Minibinder design against a Clostridium Imm30 family immunity protein

The binder covered a mostly helical surface of the Imm30 family immunity protein from Clostridium sp. DJ247, where acidic side chains lie among aromatic and aliphatic ones. All structures and binding outcomes here came from computer prediction, not experiment.

Target sequence: MSFKKEIFELREITAEEFGDAEAFIEIYEYLWDNADNSIIADLCSVFNDNMSFDSLIGNFNEMILDIASRCGLESGMIEITKGTPRMLPQGKEWAIRMHKLILNSEPYNNFYINAIKKVDETTRRVIVDILNQIKKQQPNEYSNKVDKILEQVC

Starting binder, 94 residues: MKEEVVRKVRELLQEAIKAGKIDREEIREELEEVVEDYDEEEAIKALKEVQKSIMEEMEEKASGELLRLYIRFNLLVSAVINSLKKDLKRRRER

Predicted complex (target, then binder):
Amino acid sequence: MSFKKEIFELREITAEEFGDAEAFIEIYEYLWDNADNSIIADLCSVFNDNMSFDSLIGNFNEMILDIASRCGLESGMIEITKGTPRMLPQGKEWAIRMHKLILNSEPYNNFYINAIKKVDETTRRVIVDILNQIKKQQPNEYSNKVDKILEQVC
Amino acid sequence: MKEEVVRKVRELLQEAIKAGKIDREEIREELEEVVEDYDEEEAIKALKEVQKSIMEEMEEKASGELLRLYIRFNLLVSAVINSLKKDLKRRRER
């Protein structure tokens, strides 16, 4: 709750064509240093594929995963999976990237599977659709990883 | 021009990596100096090119503190790009 103002400001900045980059950087660094897993789902709502400084937005995935690792992967993965629908449709590429990063790191696997099992059916369907899209886009790299996850959550 | 901007930006990144830290205001100022005498549109293109190579390098090499250092540097490049885009738009609108 202490971070609602910060997330609102990020959303406002990223909605503008020429948002205040210095304000963005200050809030981004502040959240990375001070936030916990409670902000992850709200941060997911900030993602947008068509931002004017899209490289700034792309770095949210790394911050979110670092927060989850620092503050607890069990609750962090739950928050990431709950937040994923809030990236859609406007941040679909970022959602795909986030879930690829998770798939690429073996220590995340069990926490990710458990998180997918714990979210509601609508959210789970969204995650499954993203996983299937990853498999379709890069079958040689991701088919086994995706199939392993889907086997356990479907 | 593009090659010179890319080279100077990469030199700044390597100095930051060697130092293990980034002074945000100092690096922002140095990046602005790298591009200050160049056409905004050309500077933006060069900065985006070097940004892409930095992201690729980050994905290959970086974890932990090094990863965060790469991200901090890239955010400052993006801030300079945004500033140049604002200047370009103002010039064209008069």

Each variant was made from the working design, the best so far, and compared with it. All mutations were in the binder.

The first variant combined R24Y and R28H in helix 2 with L75Y and S78W in helix 4. The arginines had paired with target Glu26 and Glu22, respectively, while Leu75 lay against target Ile25 and Tyr28, and Ser78 against target Leu56. The set was predicted to be severely damaging. No reliable pose emerged, so lost charge pairing and crowding by the new rings were only possible explanations.

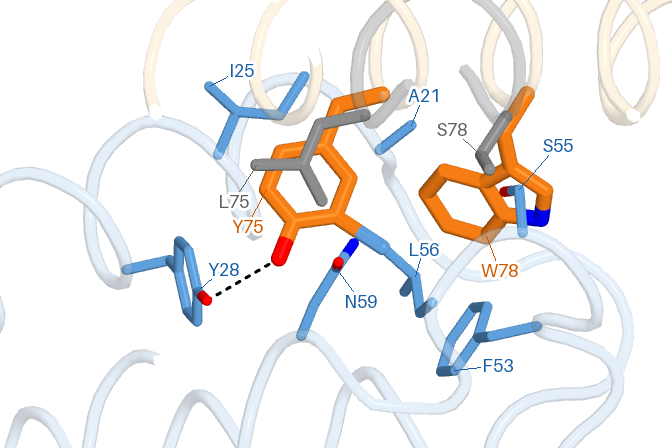
L75Y and S78W near target Ile25, Tyr28 and Leu56, with old side chains gray, new ones orange and target residues blue. Throughout, dashed lines are the polar contacts of just the one model drawn; the text goes by what most predictions agree on, which may be fewer bonds.

E60Y replaced a helix 3 glutamate with no lasting contact, and I71V shortened a helix 4 residue set against target Tyr28, Trp32, Asn59 and Glu62. This variant scored above the start and became the working design. Val71 kept all those neighbors, while Tyr60 packed against target Asn104 and hydrogen-bonded to Glu141. The tyrosine's added reach probably helped.

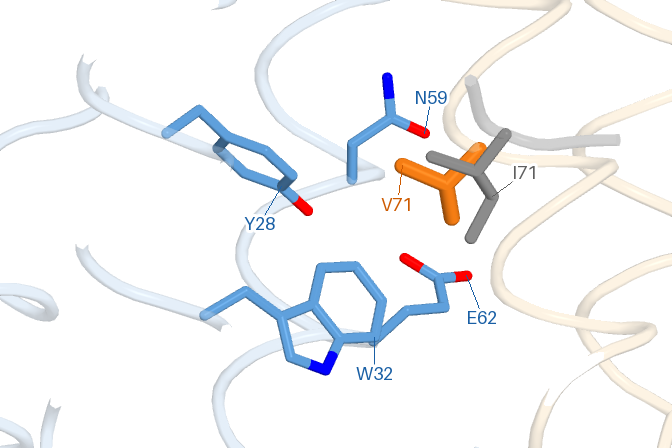
I71V with target Tyr28, Trp32, Asn59 and Glu62.

K85Y and K86D altered two helix 4 lysines resting on target Phe18. The pair was predicted to be deleterious and was dropped. Tyr85 still met the ring, but Asp86 did not, plausibly because aspartate lacks lysine's long hydrocarbon stem.

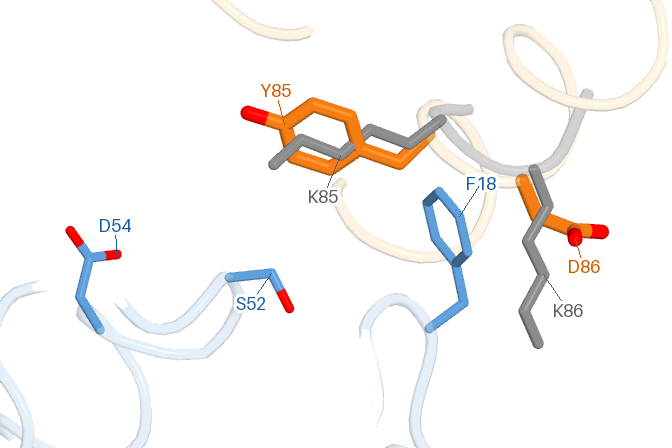
K85Y and K86D with target Phe18, Ser52 and Asp54.

Next came V50I, away from the interface, and E59L, also in helix 3. Glu59 had formed a salt bridge with target Arg97, touched Leu101 and made a backbone hydrogen bond to Asn104. Predicted to be advantageous, both mutations were carried forward. Ile50 made no contact, whereas Leu59 kept the backbone bond and lay against target Arg97, Lys100 and Leu101. Nonpolar packing on these side chains apparently outweighed the lost charge pair.

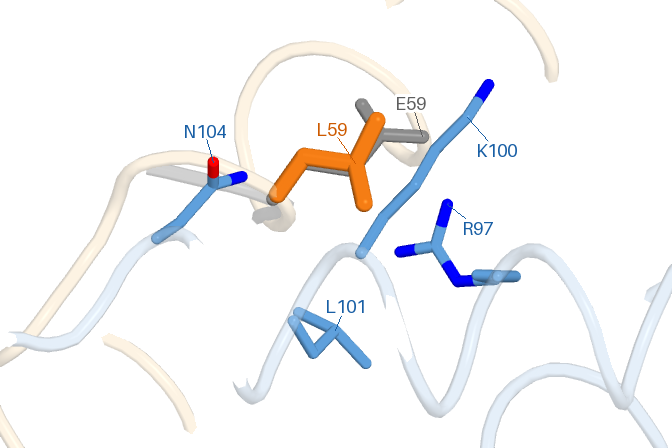
E59L with target Arg97, Lys100, Leu101 and Asn104.

Q51L, L59K, K86Y and K89E followed. Besides Leu59 and Lys86, these replaced Gln51, hydrogen-bonded to target Ser55, and Lys89, which touched target Phe18 and paired with Glu17. The variant scored far below the working design. Tyr86 stayed on Phe18, but Leu51 lost the hydrogen bond, Lys59 only grazed target Asn104, and Glu89 sat near target Glu17. Repulsion there, or between Lys59 and the basic target residues nearby, may have contributed.

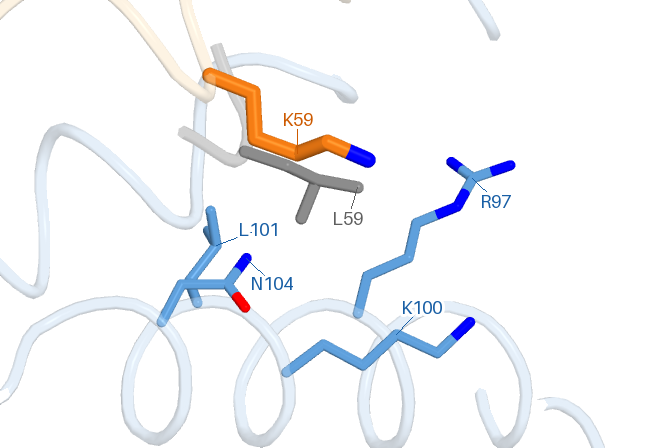
L59K with target Arg97, Lys100, Leu101 and Asn104.

Another variant carried R24G, R28K, V71P and K85R. The original residues had met target Ile25, Glu22, the Tyr28 and Trp32 patch, and Phe18, respectively. It was predicted to be damaging. Lys28 and Arg85 preserved their contacts, but Gly24 had none and Pro71 lost target Tyr28. Proline may also have strained helix 4.

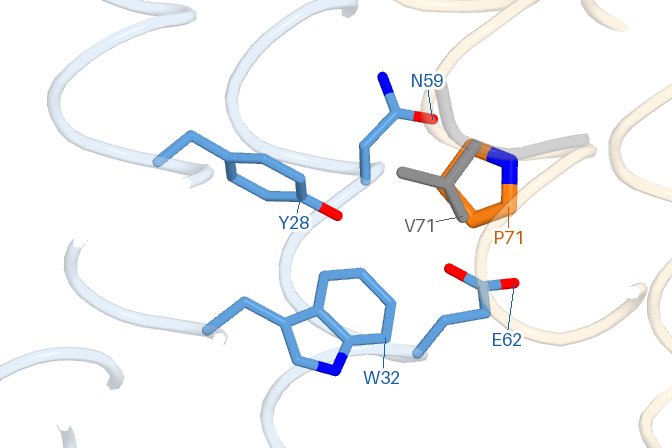
V71P with target Tyr28, Trp32, Asn59 and Glu62.

N74K, L75D, L76Y and K89Q all fell in helix 4. Asn74 had hydrogen-bonded to target Asn59, Leu75 had lain against target Ile25, Tyr28 and Leu56, Leu76 had brushed Ile25, and Lys89 had paired with Glu17. Together they were predicted to be strongly deleterious. Lys74 bonded to the target Ser55 backbone instead, Tyr76 leaned on Ile25, and Gln89 lost the salt bridge. Asp75 seemed the likeliest culprit: although it bonded to target Asn59, it left Tyr28 and put an acid on a nonpolar patch near Glu29.

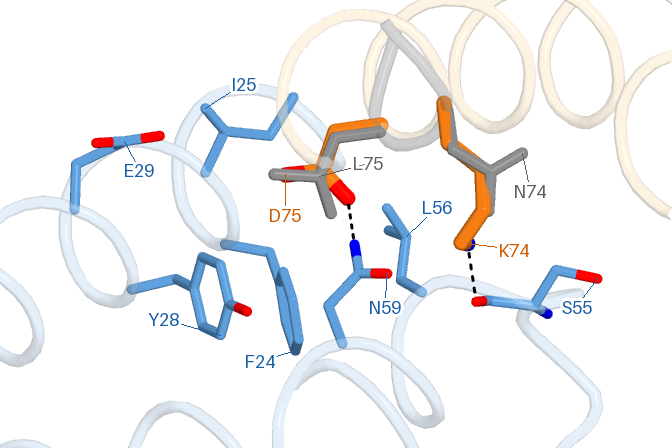
L75D and N74K with target Ile25, Tyr28, Glu29, Ser55, Leu56 and Asn59.

I44V changed a residue off the interface, and Y60E reverted the tyrosine lying against target Asn104. This pair scored far below the working design. Neither new residue held a contact, and binder Met55 and Leu59 lost touch with target Arg97. Tyr60 may therefore have steadied this end of helix 3, though I44V was never tested alone.

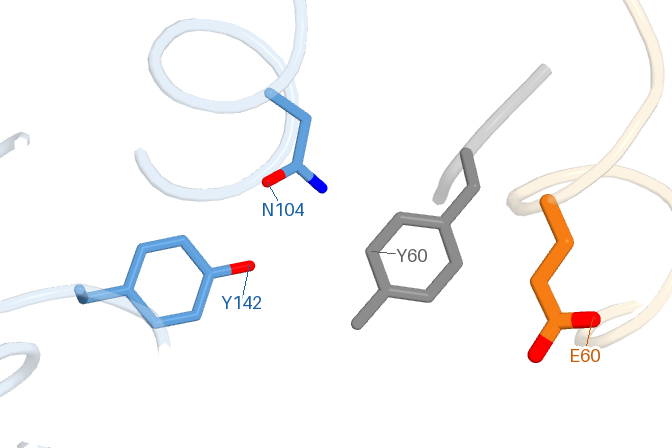
Y60E with target Asn104 and Tyr142.

M55L, N74M, S78G and K89H were tried together. Met55 had packed against target Gly58, Trp94 and Arg97, Asn74 and Ser78 had hydrogen-bonded to target Asn59 and Ser55, and Lys89 had paired with Glu17. The combination was predicted to be beneficial and became the working design. Leu55 met target Ile57 and Asn59 while keeping Trp94 and Arg97. Met74 and Gly78 made only glancing contact, and His89 kept just Phe18. Elsewhere, binder Lys48 paired with target Asp54. A closer fit of helix 3 may have offset the lost polar bonds.

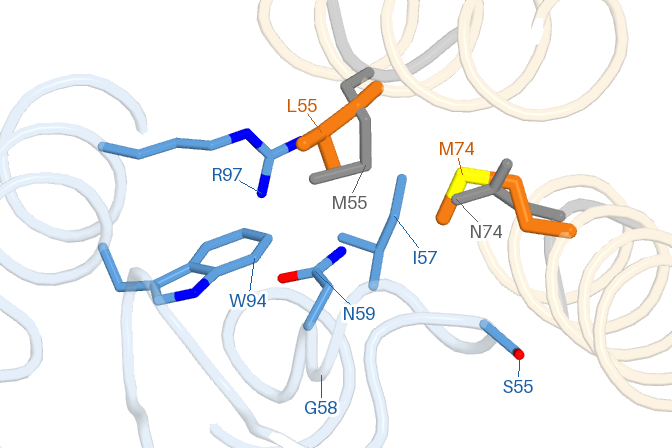
M55L and N74M with target Ile57, Gly58, Asn59, Trp94 and Arg97.

R24L, R68K and R72Y replaced arginines paired with target acids: Arg24 with Glu22, Arg68 with Glu29 and Asp33, and Arg72 with Glu29. G78M accompanied them, at a glycine barely reaching target Ser55 and Leu56. The variant scored below the working design. Met78 packed against target Ala21 and Leu56, and Tyr72 against Glu29, but of those salt bridges only the one from position 68 to Asp33 survived. Weaker charge complementarity was a likely cost.

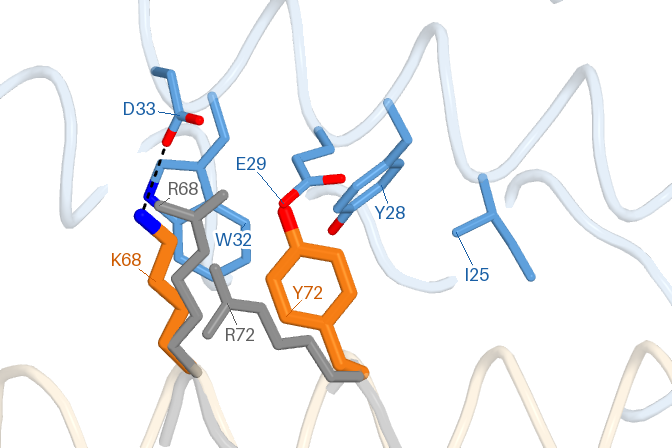
R68K and R72Y with target Glu29, Trp32 and Asp33.

R24E, L55Y, L59F and L75V changed the partner of target Glu22 and three leucines, which rested respectively by target Trp94, Leu101 and Tyr28. The prediction was that they were highly damaging. Without a dependable pose, the cause stayed open among charge reversal, crowding and lost packing.

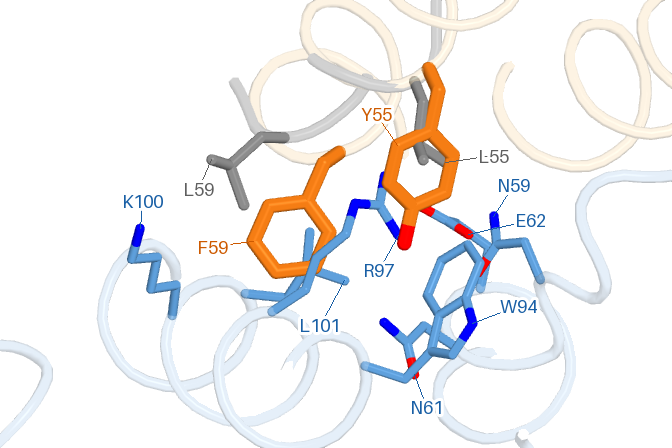
L55Y and L59F, overlaid on the earlier design's pose, with target Trp94, Arg97, Lys100 and Leu101.

L59E reverted the leucine on target Lys100 and Leu101, while R68P removed the arginine that lay on target Trp32 and bridged Glu29 and Asp33. The two were predicted to be strongly deleterious. Glu59 regained its salt bridge to target Arg97 but left Lys100, and Pro68 only skimmed Trp32. The restored bridge apparently could not compensate for these losses and a proline in the helix.

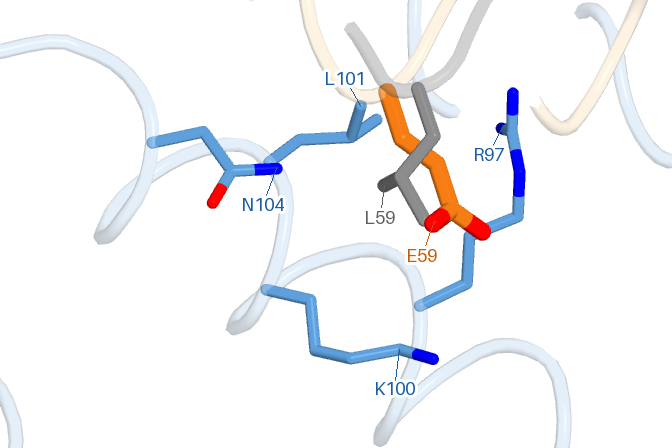
L59E with target Arg97, Lys100, Leu101 and Asn104.

S53E, L55F, M74N and N82I came next. Ser53 had no contact, Leu55 sat by target Trp94 and Arg97, and Met74 grazed target Ile57 and Asn59. Asn82 touched target Ala21, Phe53 and Ser55 and bonded to the Gly19 backbone. The variant scored above the working design and replaced it. Glu53 stayed clear of the target, Phe55 packed against target Gly58, Asn59, Trp94 and Arg97, Asn74 recovered its hydrogen bond, and Ile82 met target Phe18, Ser52 and Phe53. Nonpolar packing against aromatic rings plausibly helped, though no mutation could be credited alone.

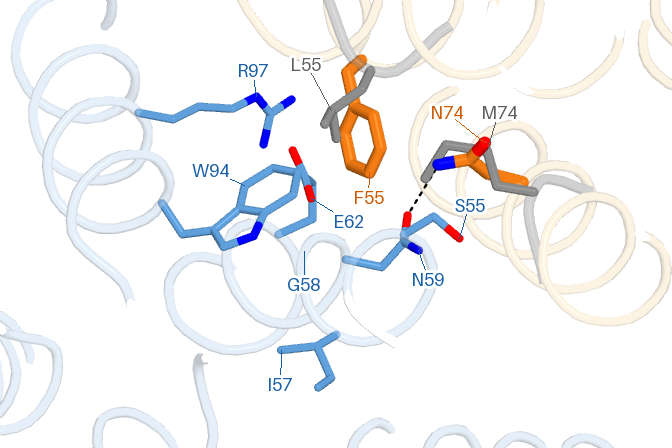
L55F and M74N with target Gly58, Asn59, Trp94 and Arg97.

V35A changed a helix 2 residue off the interface, and M58L replaced a methionine touching target Glu62. The pair was predicted to be neutral and was not kept. Neither new residue held a contact, suggesting that the methionine's packing mattered little.

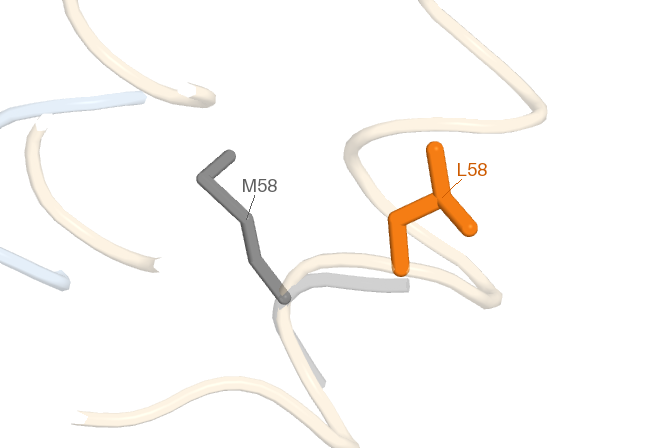
M58L, with the old binder overlaid on the new pose and no target residue near enough to draw.

R24Y, Q51T, L76W and A79W were then combined. Arg24 had bridged target Glu22 and Glu26, Gln51 had bonded to target Ser55, and Leu76 and Ala79 had lightly touched target Ile25. This variant scored far below the working design. The tryptophans reached target Ile25 and Ala21, but Tyr24 and Thr51 made no lasting contact, and binder Arg28 and Asn74 lost their polar bonds. The added bulk may have shifted the binder.

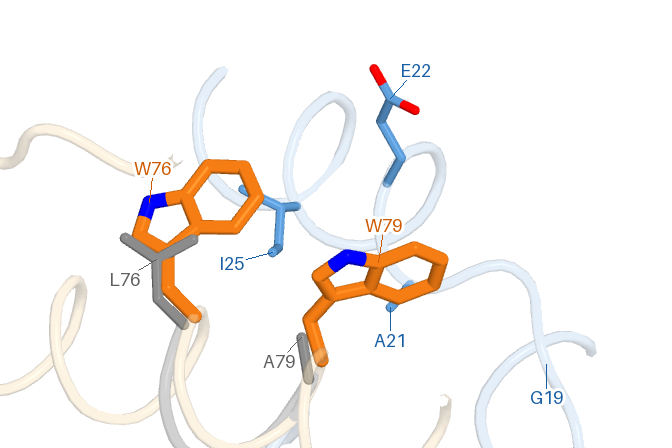
A79W and L76W with target Gly19, Ala21, Glu22 and Ile25.

The best design overall carried V50I, S53E, M55F, E59L, E60Y, I71V, S78G, N82I and K89H. It scored far above the start, with a confidently predicted interface.

Final binder: MKEEVVRKVRELLQEAIKAGKIDREEIREELEEVVEDYDEEEAIKALKEIQKEIFEEMLYKASGELLRLYVRFNLLVGAVIISLKKDLHRRRER

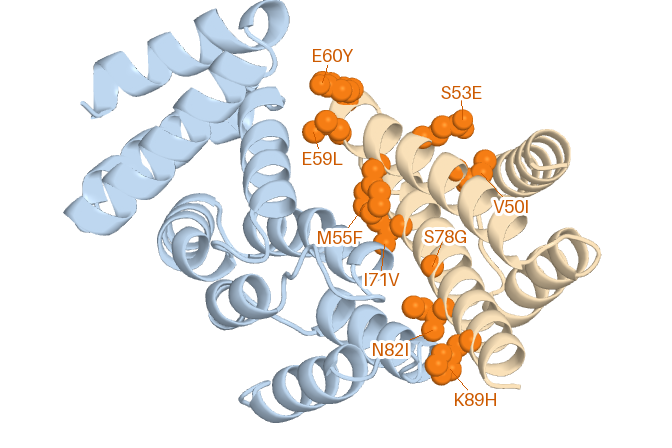
The final complex, with the target pale blue, the binder pale orange and side chains differing from the start as orange spheres.

Although mutations always came in groups, the predictions favored a consistent pattern. On binder helix 3, they favored a hydrophobic residue such as Phe55 against target Trp94 and Arg97, Leu59 against target Lys100 and Leu101, and Tyr60 at target Asn104. On helix 4, they favored aliphatic Val71 and Leu75 over the target's Ile25, Tyr28 and Trp32, and Ile82 between its Phe18 and Phe53. Binder arginines 24, 28, 68 and 72 matched the target's acidic stretch from Glu22 to Asp33, and binder Gln51 and Asn74 supplied hydrogen bonds. Features to avoid, judging from the lower-scoring variants, were charge at binder positions 59 and 75, acids at 60, 86 and 89, loss of Arg24, prolines in helix 4, and large aromatics at 75, 76, 78 and 79.